The target was ribosome maturation factor RimP from Planctomycetota, possibly a single domain of it.

Target sequence: MSLRNDLEQELKRLIGTHSPTSVTVSDAGGLQLRIDFTAVDSMSCSFDQIELFVPSLQNAAFDALKKWAENLSQRIKYLLENIGPLEYDPSGGQVLIRSTPPDQLPDGTQYYEIVLSSQSGGNFSLRRYQSVKGQPGRNPVEITVTHEVLLKLADDLVDTVP

Starting nanobody, numbered sequentially rather than by an antibody scheme: QVQLVESGGGSVQPGGSLRLSCVVSGYTYSISYIGWFRQVPGKGLEWVSGINLNSGSTYYADSVKGRFTISQDNAKNTVYLQMNSLKPEDTAMYYCAAASTFITFASAMDYWGKGTQVTVSS

Folding the sequences together gives this model.
Amino acid sequence: MSLRNDLEQELKRLIGTHSPTSVTVSDAGGLQLRIDFTAVDSMSCSFDQIELFVPSLQNAAFDALKKWAENLSQRIKYLLENIGPLEYDPSGGQVLIRSTPPDQLPDGTQYYEIVLSSQSGGNFSLRRYQSVKGQPGRNPVEITVTHEVLLKLADDLVDTVP
Amino acid sequence: QVQLVESGGGSVQPGGSLRLSCVVSGYTYSISYIGWFRQVPGKGLEWVSGINLNSGSTYYADSVKGRFTISQDNAKNTVYLQMNSLKPEDTAMYYCAAASTFITFASAMDYWGKGTQVTVSS
Repeated sequence: MSLRNDLEQELKRLIGTHSPTSVTVSDAGGLQLRIDFTAVDSMSCSFDQIELFVPSLQNAAFDALKKWAENLSQRIKYLLENIGPLEYDPSGGQVLIRSTPPDQLPDGTQYYEIVLSSQSGGNFSLRRYQSVKGQPGRNPVEITVTHEVLLKLADDLVDTVP
Repeated sequence: QVQLVESGGGSVQPGGSLRLSCVVSGYTYSISYIGWFRQVPGKGLEWVSGINLNSGSTYYADSVKGRFTISQDNAKNTVYLQMNSLKPEDTAMYYCAAASTFITFASAMDYWGKGTQVTVSS
């Protein structure tokens, strides 16, 4: 019934997976959580992105997104980097959240990026990127966490939805 | 490598129309969204419109709703921006950009074209 319980069952089912596998879990309220896994083992999982669709946020007032961004930035402490709102687009109905500061590497940085949106599917998305010094652009990198951290993230997403 | 090439810019009088094209090559599975941005000299980039290449969902900034229409032709790997009822304030360099999802922030786009100029003046 809950997103957490369904996600936990999917993680158990996927143990041993080492190829791209997308999973969607839903609750009775219409929340849909999609995770694009790249690997799942008994202790940890790797994925390219997490998205959450939130029916109540379609066409919501921008203040709802701002409050969600603040709540998420305070709740999500277990990714080993502080995150916070970086940019606001009231007319486009989006908030950009990034690691503050980015993780420093010898040749550049890595950082989490969250986009909150009041338009279309994927009202929340989480990805990680690497920027290499002296090179334009950025590259997506996978996220690896424990099952417990992923389940905690799912709970925090559900609990903070405006 | 993903490459984006814009075309179709030019000069028109107020009230006129132009259609911009963005030809996408070097596609990877990670690109599913094309956005149009514009820049007036001395100002920052402004998001104008976008399209999700997989779902076909379209998005518009308030300043262009009802006047601009974004569309795609998958057979030609091309995204179009039809611009009608053009105003002098639409004068700008127009860029197409690509990302993995709907994004209105220029700093979060992964690939950029070189731009095409649109000038609206009498």

Nothing here was measured; all structures and binding effects were computational predictions.

## Trial 1: Positions 59 and 103

Swapping the binder's Tyr59 to Phe and Ile103 to Gly probably left it binding far less tightly than the starting design, the first baseline. Tyr59, in CDR2, had rested against target loop residues Gln119 and Ser120, and Ile103, in CDR3, against target Val115. The variant could not be placed reliably. Glycine removes a side chain and loosens the backbone, which may have unsettled CDR3, but either swap could have been responsible.

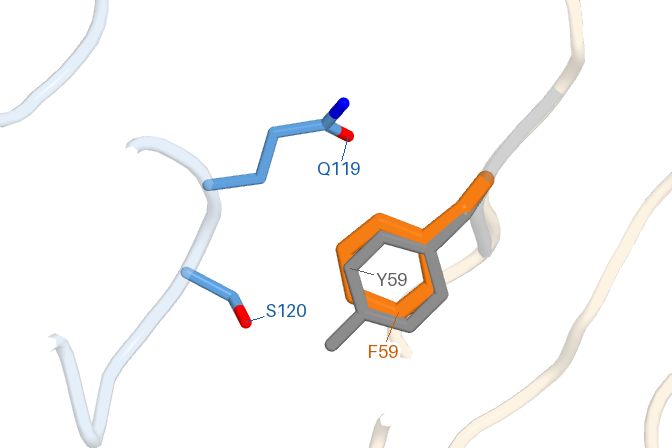
Tyr59 to Phe, laid onto the earlier pose near target Gln119 and Ser120, with the old side chain gray, the new one orange and target residues blue. Only one of the repeated predictions is pictured each time, with dashes for its possible hydrogen bonds; the text goes by what most predictions agree on, which may be fewer bonds.

## Trial 2: Positions 102 and 105

Predicted affinity fell far below the baseline after the CDR3 swaps Phe102 to Tyr and Phe105 to Pro. Phe102 had touched target Gln94 and Gln119, its backbone hydrogen-bonding to Gln94. Phe105 had covered a broad, mostly strand surface formed by target Glu87, Tyr88, Asp89, Gln94, Val95 and Leu96. No dependable pose emerged, perhaps because proline has little reach and constrains the backbone.

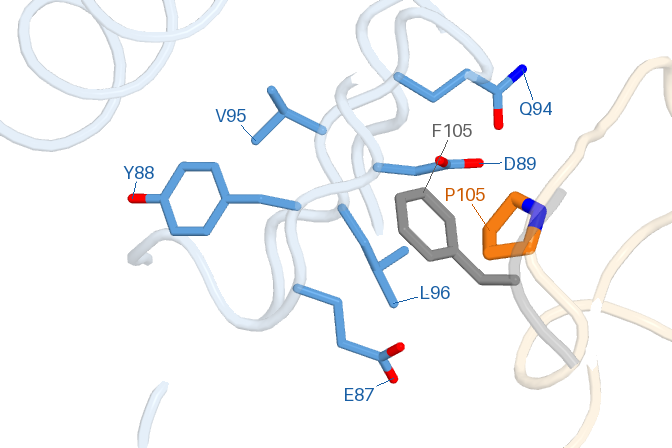
Phe105 to Pro, laid onto the earlier pose near target Glu87, Asp89, Gln94 and Leu96.

## Trial 3: Positions 102 and 105

When introduced together, Phe102 to Ile and Phe105 to Leu had little effect on predicted binding. Ile102 kept the backbone bond to target Gln94 and the contact with Gln119, while Leu105 reached the same target residues as Phe105. Binder Thr104 also met target Gly92, and the backbones of binder Ala106 and Ser107 bonded to target Glu87. Neither position seemed to need an aromatic ring, but the baseline stayed.

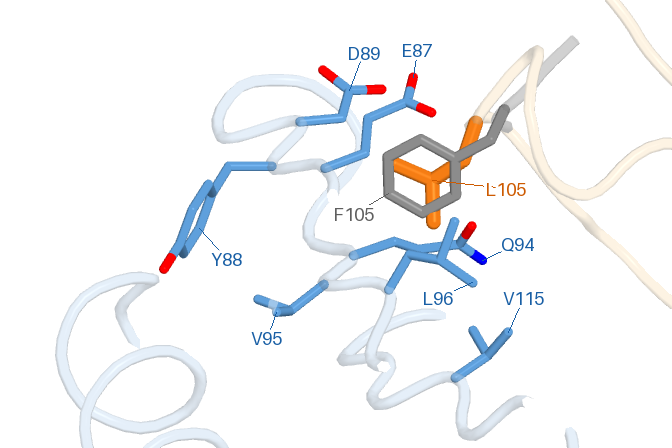
Phe105 to Leu beside target Glu87, Tyr88, Asp89, Gln94, Val95 and Leu96.

## Trial 4: Positions 102 and 110

The swaps Phe102 to Leu and Asp110 to Gly compromised predicted affinity. Leu102 made the same contacts as the tolerated Ile102. At the far end of CDR3, however, Asp110 had formed a salt bridge with target loop residue Arg138, and glycine held nothing steadily. Losing that attachment was the likelier cause.

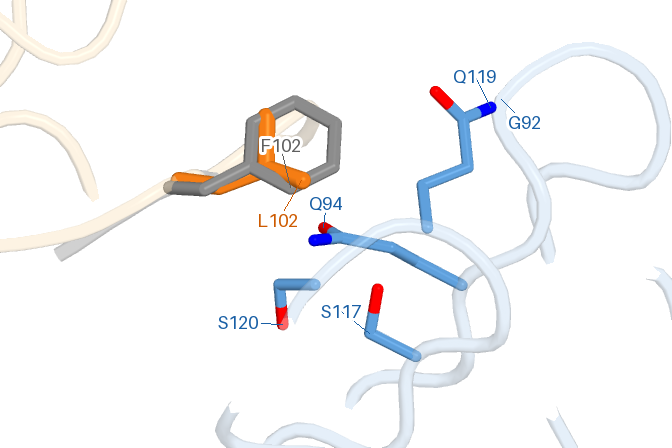
Phe102 to Leu near target Gln94, Gln119 and Ser120.

## Trial 5: Positions 104 and 105

For predicted binding, Thr104 to Ser with Phe105 to Tyr was highly detrimental. Thr104 had hydrogen-bonded to target Asp89 and Gln94, and the variant had no trustworthy pose. Serine keeps the hydroxyl but lacks the methyl group that helps orient it, while tyrosine adds a hydroxyl that may not have fitted the surface under Phe105.

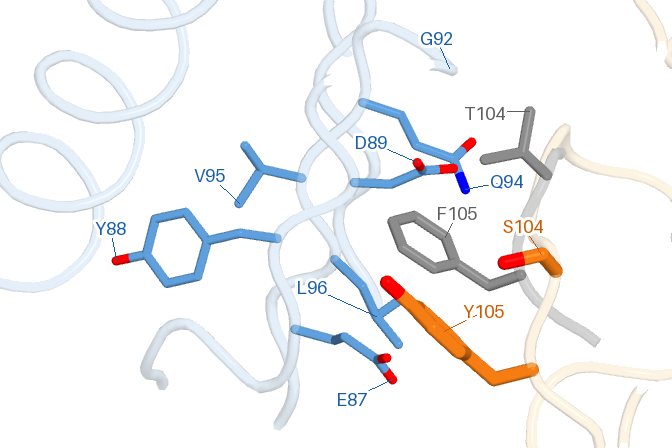
Thr104 to Ser and Phe105 to Tyr near target Glu87, Asp89, Gln94 and Leu96.

## Trial 6: Positions 102 and 108

Phe102 to Asp and Ala108 to Leu probably loosened the binder's hold. Asp102 retained only its backbone bond to target Gln94. Leu108 reached target Leu96 but gave up alanine's backbone bond to target Arg138. Binder Ser107 also lost its backbone bond to target Arg98, and binder Asp110 its salt bridge. The bulkier leucine may have displaced this stretch of CDR3.

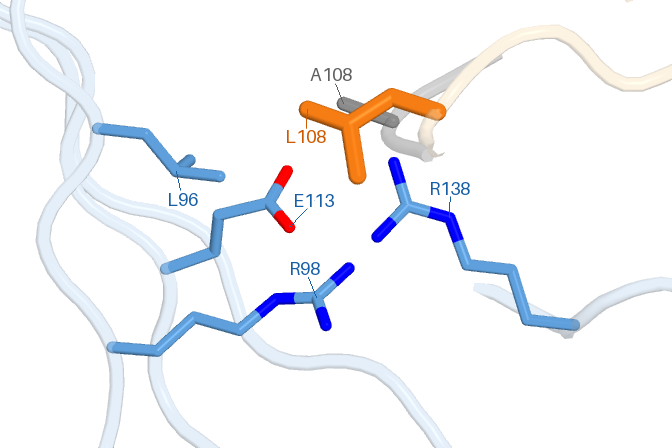
Ala108 to Leu among target Leu96, Arg98, Glu113 and Arg138.

## Trial 7: Positions 104 and 110

Relative to the baseline, computed affinity dropped steeply after Thr104 to Leu and Asp110 to Arg. The binder's position became uncertain, and chemistry suggested two reasons. Leucine could not reproduce threonine's side-chain bonds to target Asp89 and Gln94, and arginine brought a positive charge to a position that had faced target Arg138.

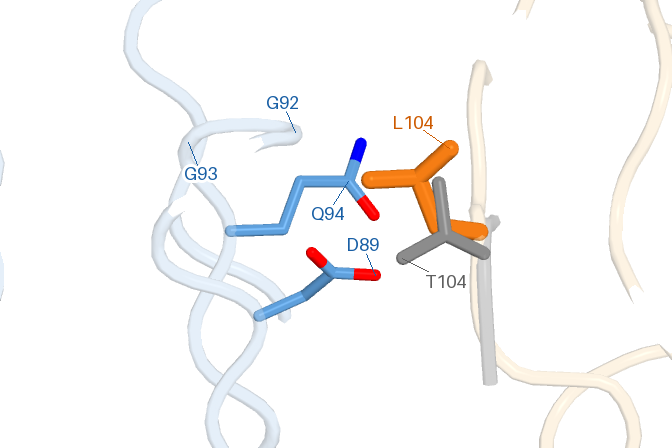
Thr104 to Leu near target Asp89, Gly92, Gly93 and Gln94.

## Trial 8: Positions 101 and 105

Introducing Thr101 to Asn and Phe105 to Tyr severely impaired predicted binding. Thr101, in CDR3, had lain against target Arg127, and the variant found no convincing pose. Tyr105 had now appeared in two such variants, suggesting that its hydroxyl suited the surface around target Leu96 poorly, although it was never tested alone.

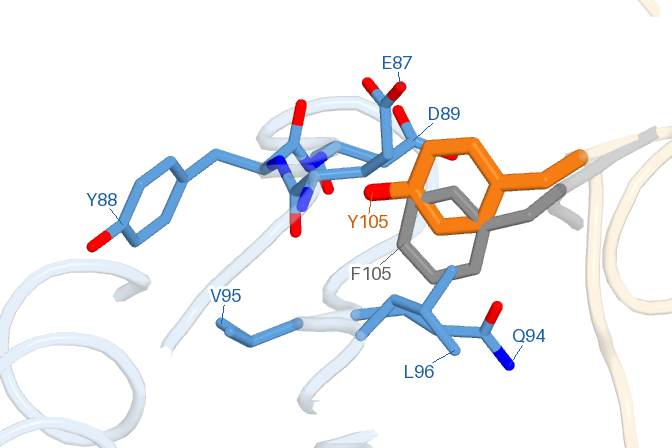
Phe105 to Tyr beside target Glu87, Asp89, Gln94, Val95 and Leu96.

## Trial 9: Positions 102 and 105

The swaps Phe102 to Asn and Phe105 to Arg badly compromised predicted affinity. Both replaced a hydrophobic ring with a polar group, and no reliable complex resulted. Target Glu87 and Asp89 might seem inviting to arginine, but Phe105 had also covered target Val95 and Leu96, where burying a charge would probably be costly.

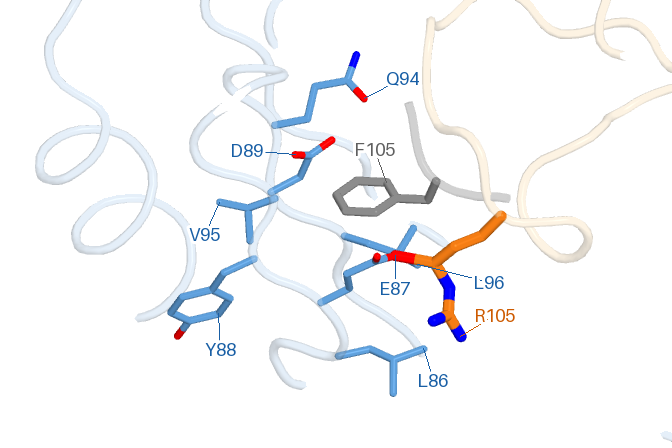
Phe105 to Arg near target Glu87, Asp89, Val95 and Leu96.

## Trial 10: Positions 102 and 107

For modelled binding, Phe102 to His with Ser107 to Phe was very harmful. Ser107 had hydrogen-bonded to target Glu87 and, through its backbone, to target Arg98. Phenylalanine removed the hydroxyl and added considerable bulk. Without a credible pose, that likely cost could not be separated from the effect of the more polar ring at binder position 102.

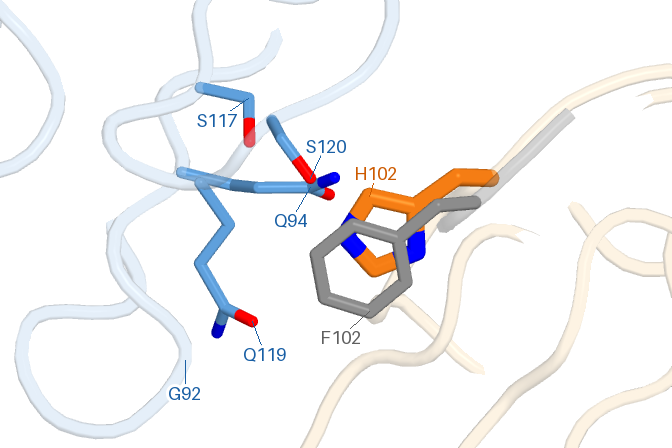
Phe102 to His near target Gln94, Gln119 and Ser120.

## Trial 11: Positions 101 and 102

Thr101 to Gly and Phe102 to Tyr probably left the binder holding about as tightly as before. Gly101 lost steady contact with target Arg127, and binder Thr104 no longer nestled against target Gln94. Tyr102 kept phenylalanine's contacts and added a hydrogen bond to the backbone of target Gly92. The baseline stayed, but this tolerance of Tyr102 pointed toward proline as the problem in trial 2.

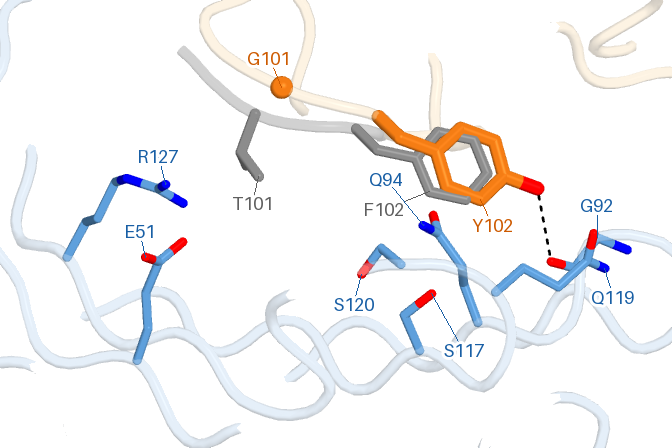
Thr101 to Gly and Phe102 to Tyr with target Gly92, Gln94, Gln119 and Arg127.

## Trial 12: Positions 105 and 110

Predicted affinity rose above the baseline after Phe105 to Ile and Asp110 to Asn. Ile105 covered the old surface except target Tyr88. Asn110 exchanged the salt bridge for hydrogen bonds to target Arg138, including one between backbones, and lay against both Arg138 and target Tyr129.

Nearby, binder Ser100, Thr104 and Ala108 settled against target Arg127, Gly92 and Leu96, respectively, while binder Phe102 stopped leaning on target Gln94. A closer overall fit apparently outweighed the lost charge pair. Both swaps entered the new baseline.

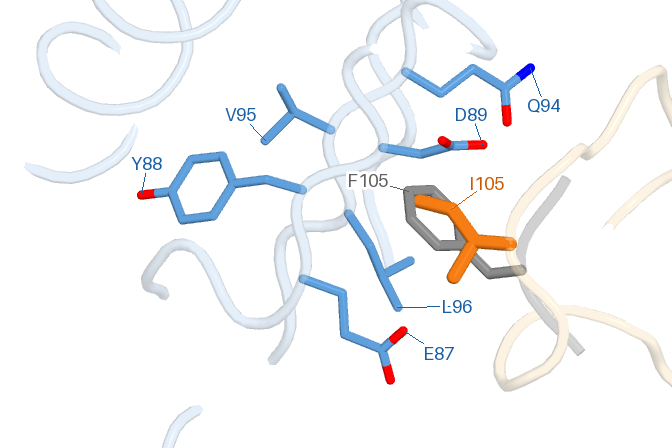
Phe105 to Ile beside target Glu87, Asp89, Gln94, Val95 and Leu96.

## Trial 13: Positions 101 and 110

In this new baseline, Thr101 to Arg and the reversal of Asn110 to Asp impaired predicted binding. Arg101 gained a salt bridge to target Glu113, a hydrogen bond to Ser125 and contact with Val115, but sat near the positive target residues Arg127 and Arg138. Asp110 recovered its salt bridge while losing asparagine's other contacts, and binder Tyr111 lost its bonds to target Arg138 and Asn139. Repulsion, a poorer fit along that loop, or both may have outweighed the new salt bridges.

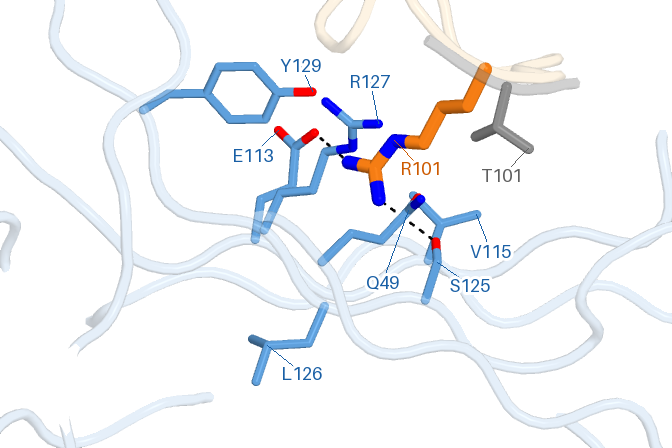
Thr101 to Arg among target Glu113, Val115, Ser125 and Arg127.

## Trial 14: Positions 103 and 104

The swaps Ile103 to Leu and Thr104 to Leu sharply reduced expected affinity. No reliable pose remained to show whether Leu103 could still reach target Val115. As in trial 7, Leu104 lacked the hydroxyl for bonding to target Asp89 and Gln94, making it the stronger suspect.

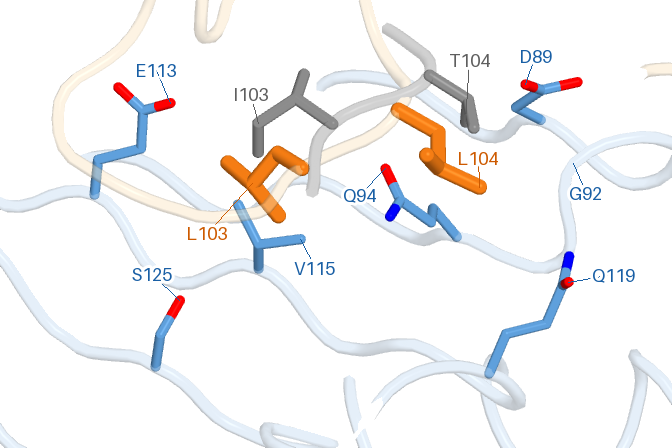
Ile103 to Leu and Thr104 to Leu, laid onto the earlier pose near target Asp89, Gln94 and Val115.

## Trial 15: Positions 30 and 101

For predicted binding, Ser30 to Arg with Thr101 to Gly was beneficial. Ser30, in CDR1, had only grazed target Pro140. The longer arginine lay against it and formed a salt bridge with target Asp48, while Gly101 merely brushed target Arg127. The new CDR1 contacts plausibly explained the gain, though neither swap was isolated. Both were carried into the baseline.

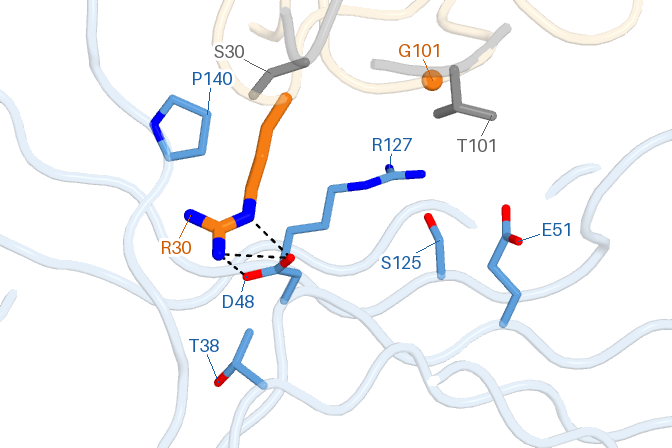
Ser30 to Arg and Thr101 to Gly with target Asp48, Arg127 and Pro140.

## Trial 16: Positions 59 and 103

Tyr59 to Trp and Ile103 to Thr probably tightened binding. Where Tyr59 had simply touched target Ser120, Trp59 hydrogen-bonded to its side chain and backbone. Thr103 traded contact with target Val115 for a hydrogen bond to target Gln94, and binder Phe102 lost its backbone bond to that glutamine. Polar partners appeared to suit both sites, and the pair joined the baseline.

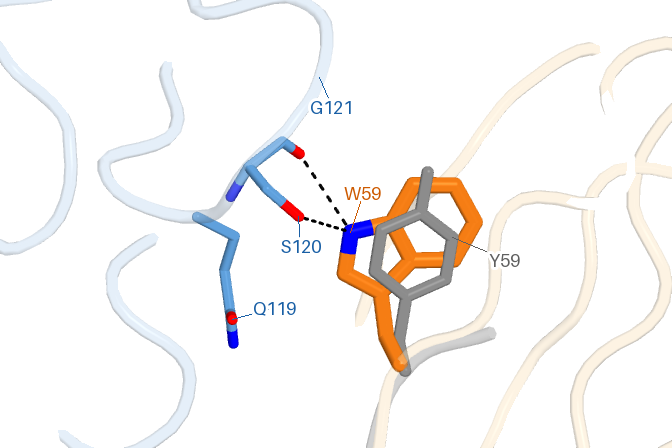
Tyr59 to Trp beside target Gln119, Ser120 and Gly121.

## Trial 17: Positions 107 and 109

Computed affinity ended far below the baseline after Ser107 to Asp and Met109 to Tyr, and the variant could not be positioned with confidence. Aspartate put a negative charge where serine had bonded to target Glu87, so repulsion was plausible. Met109, also in CDR3, had only skimmed target Arg138, so its contacts said little about tyrosine's effect.

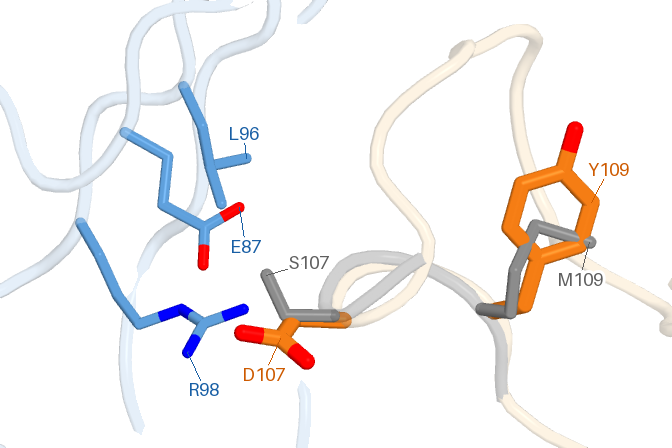
Ser107 to Asp and Met109 to Tyr, laid onto the earlier pose near target Glu87, Leu96 and Arg98.

## What the predictions favored

The best design came from trial 16 and carried Arg30, Trp59, Gly101, Thr103, Ile105 and Asn110. Its interface was modelled with confidence, and it was predicted to bind far better than the starting design.

Final sequence: QVQLVESGGGSVQPGGSLRLSCVVSGYTYRISYIGWFRQVPGKGLEWVSGINLNSGSTWYADSVKGRFTISQDNAKNTVYLQMNSLKPEDTAMYYCAAASGFTTIASAMNYWGKGTQVTVSS

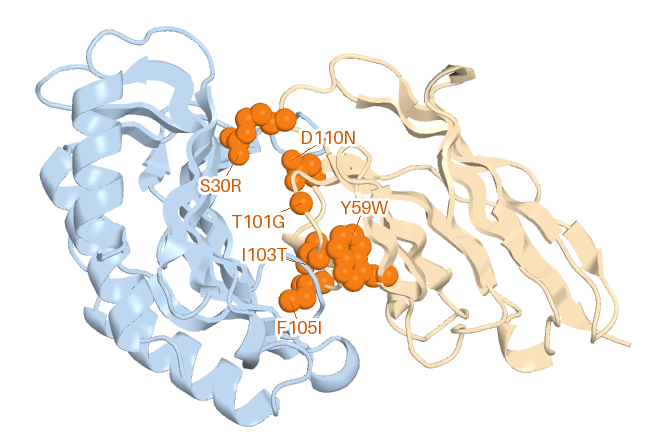
The final complex, with the target pale blue, the binder pale orange and side chains that differ from the start as orange spheres.

CDR3 carried most of the interface. Against the target's strands, the predictions favored threonine at binder positions 103 and 104, bonding to target Gln94 and, from 104, to Asp89. They also favored a nonpolar side chain at 105 over target Leu96 and a small hydroxyl at 107 for target Glu87. Binder position 102 accepted Phe, Ile or Tyr beside target Gln119, while 101 needed no side chain.

Along the target's Arg138 loop, the preferred arrangement was a small Ala108, a neutral, hydrogen-bonding Asn110 and Tyr111. Outside CDR3, the predictions favored Arg30 opposite target Asp48 and Trp59 against target Ser120.

Since all swaps came in pairs, the choices to avoid remained inferences: proline, tyrosine or arginine at binder position 105, replacing Thr104, glycine at 103 or 110, bulk at 107 or 108, and charges facing like charges on target Glu87, Arg127 or Arg138.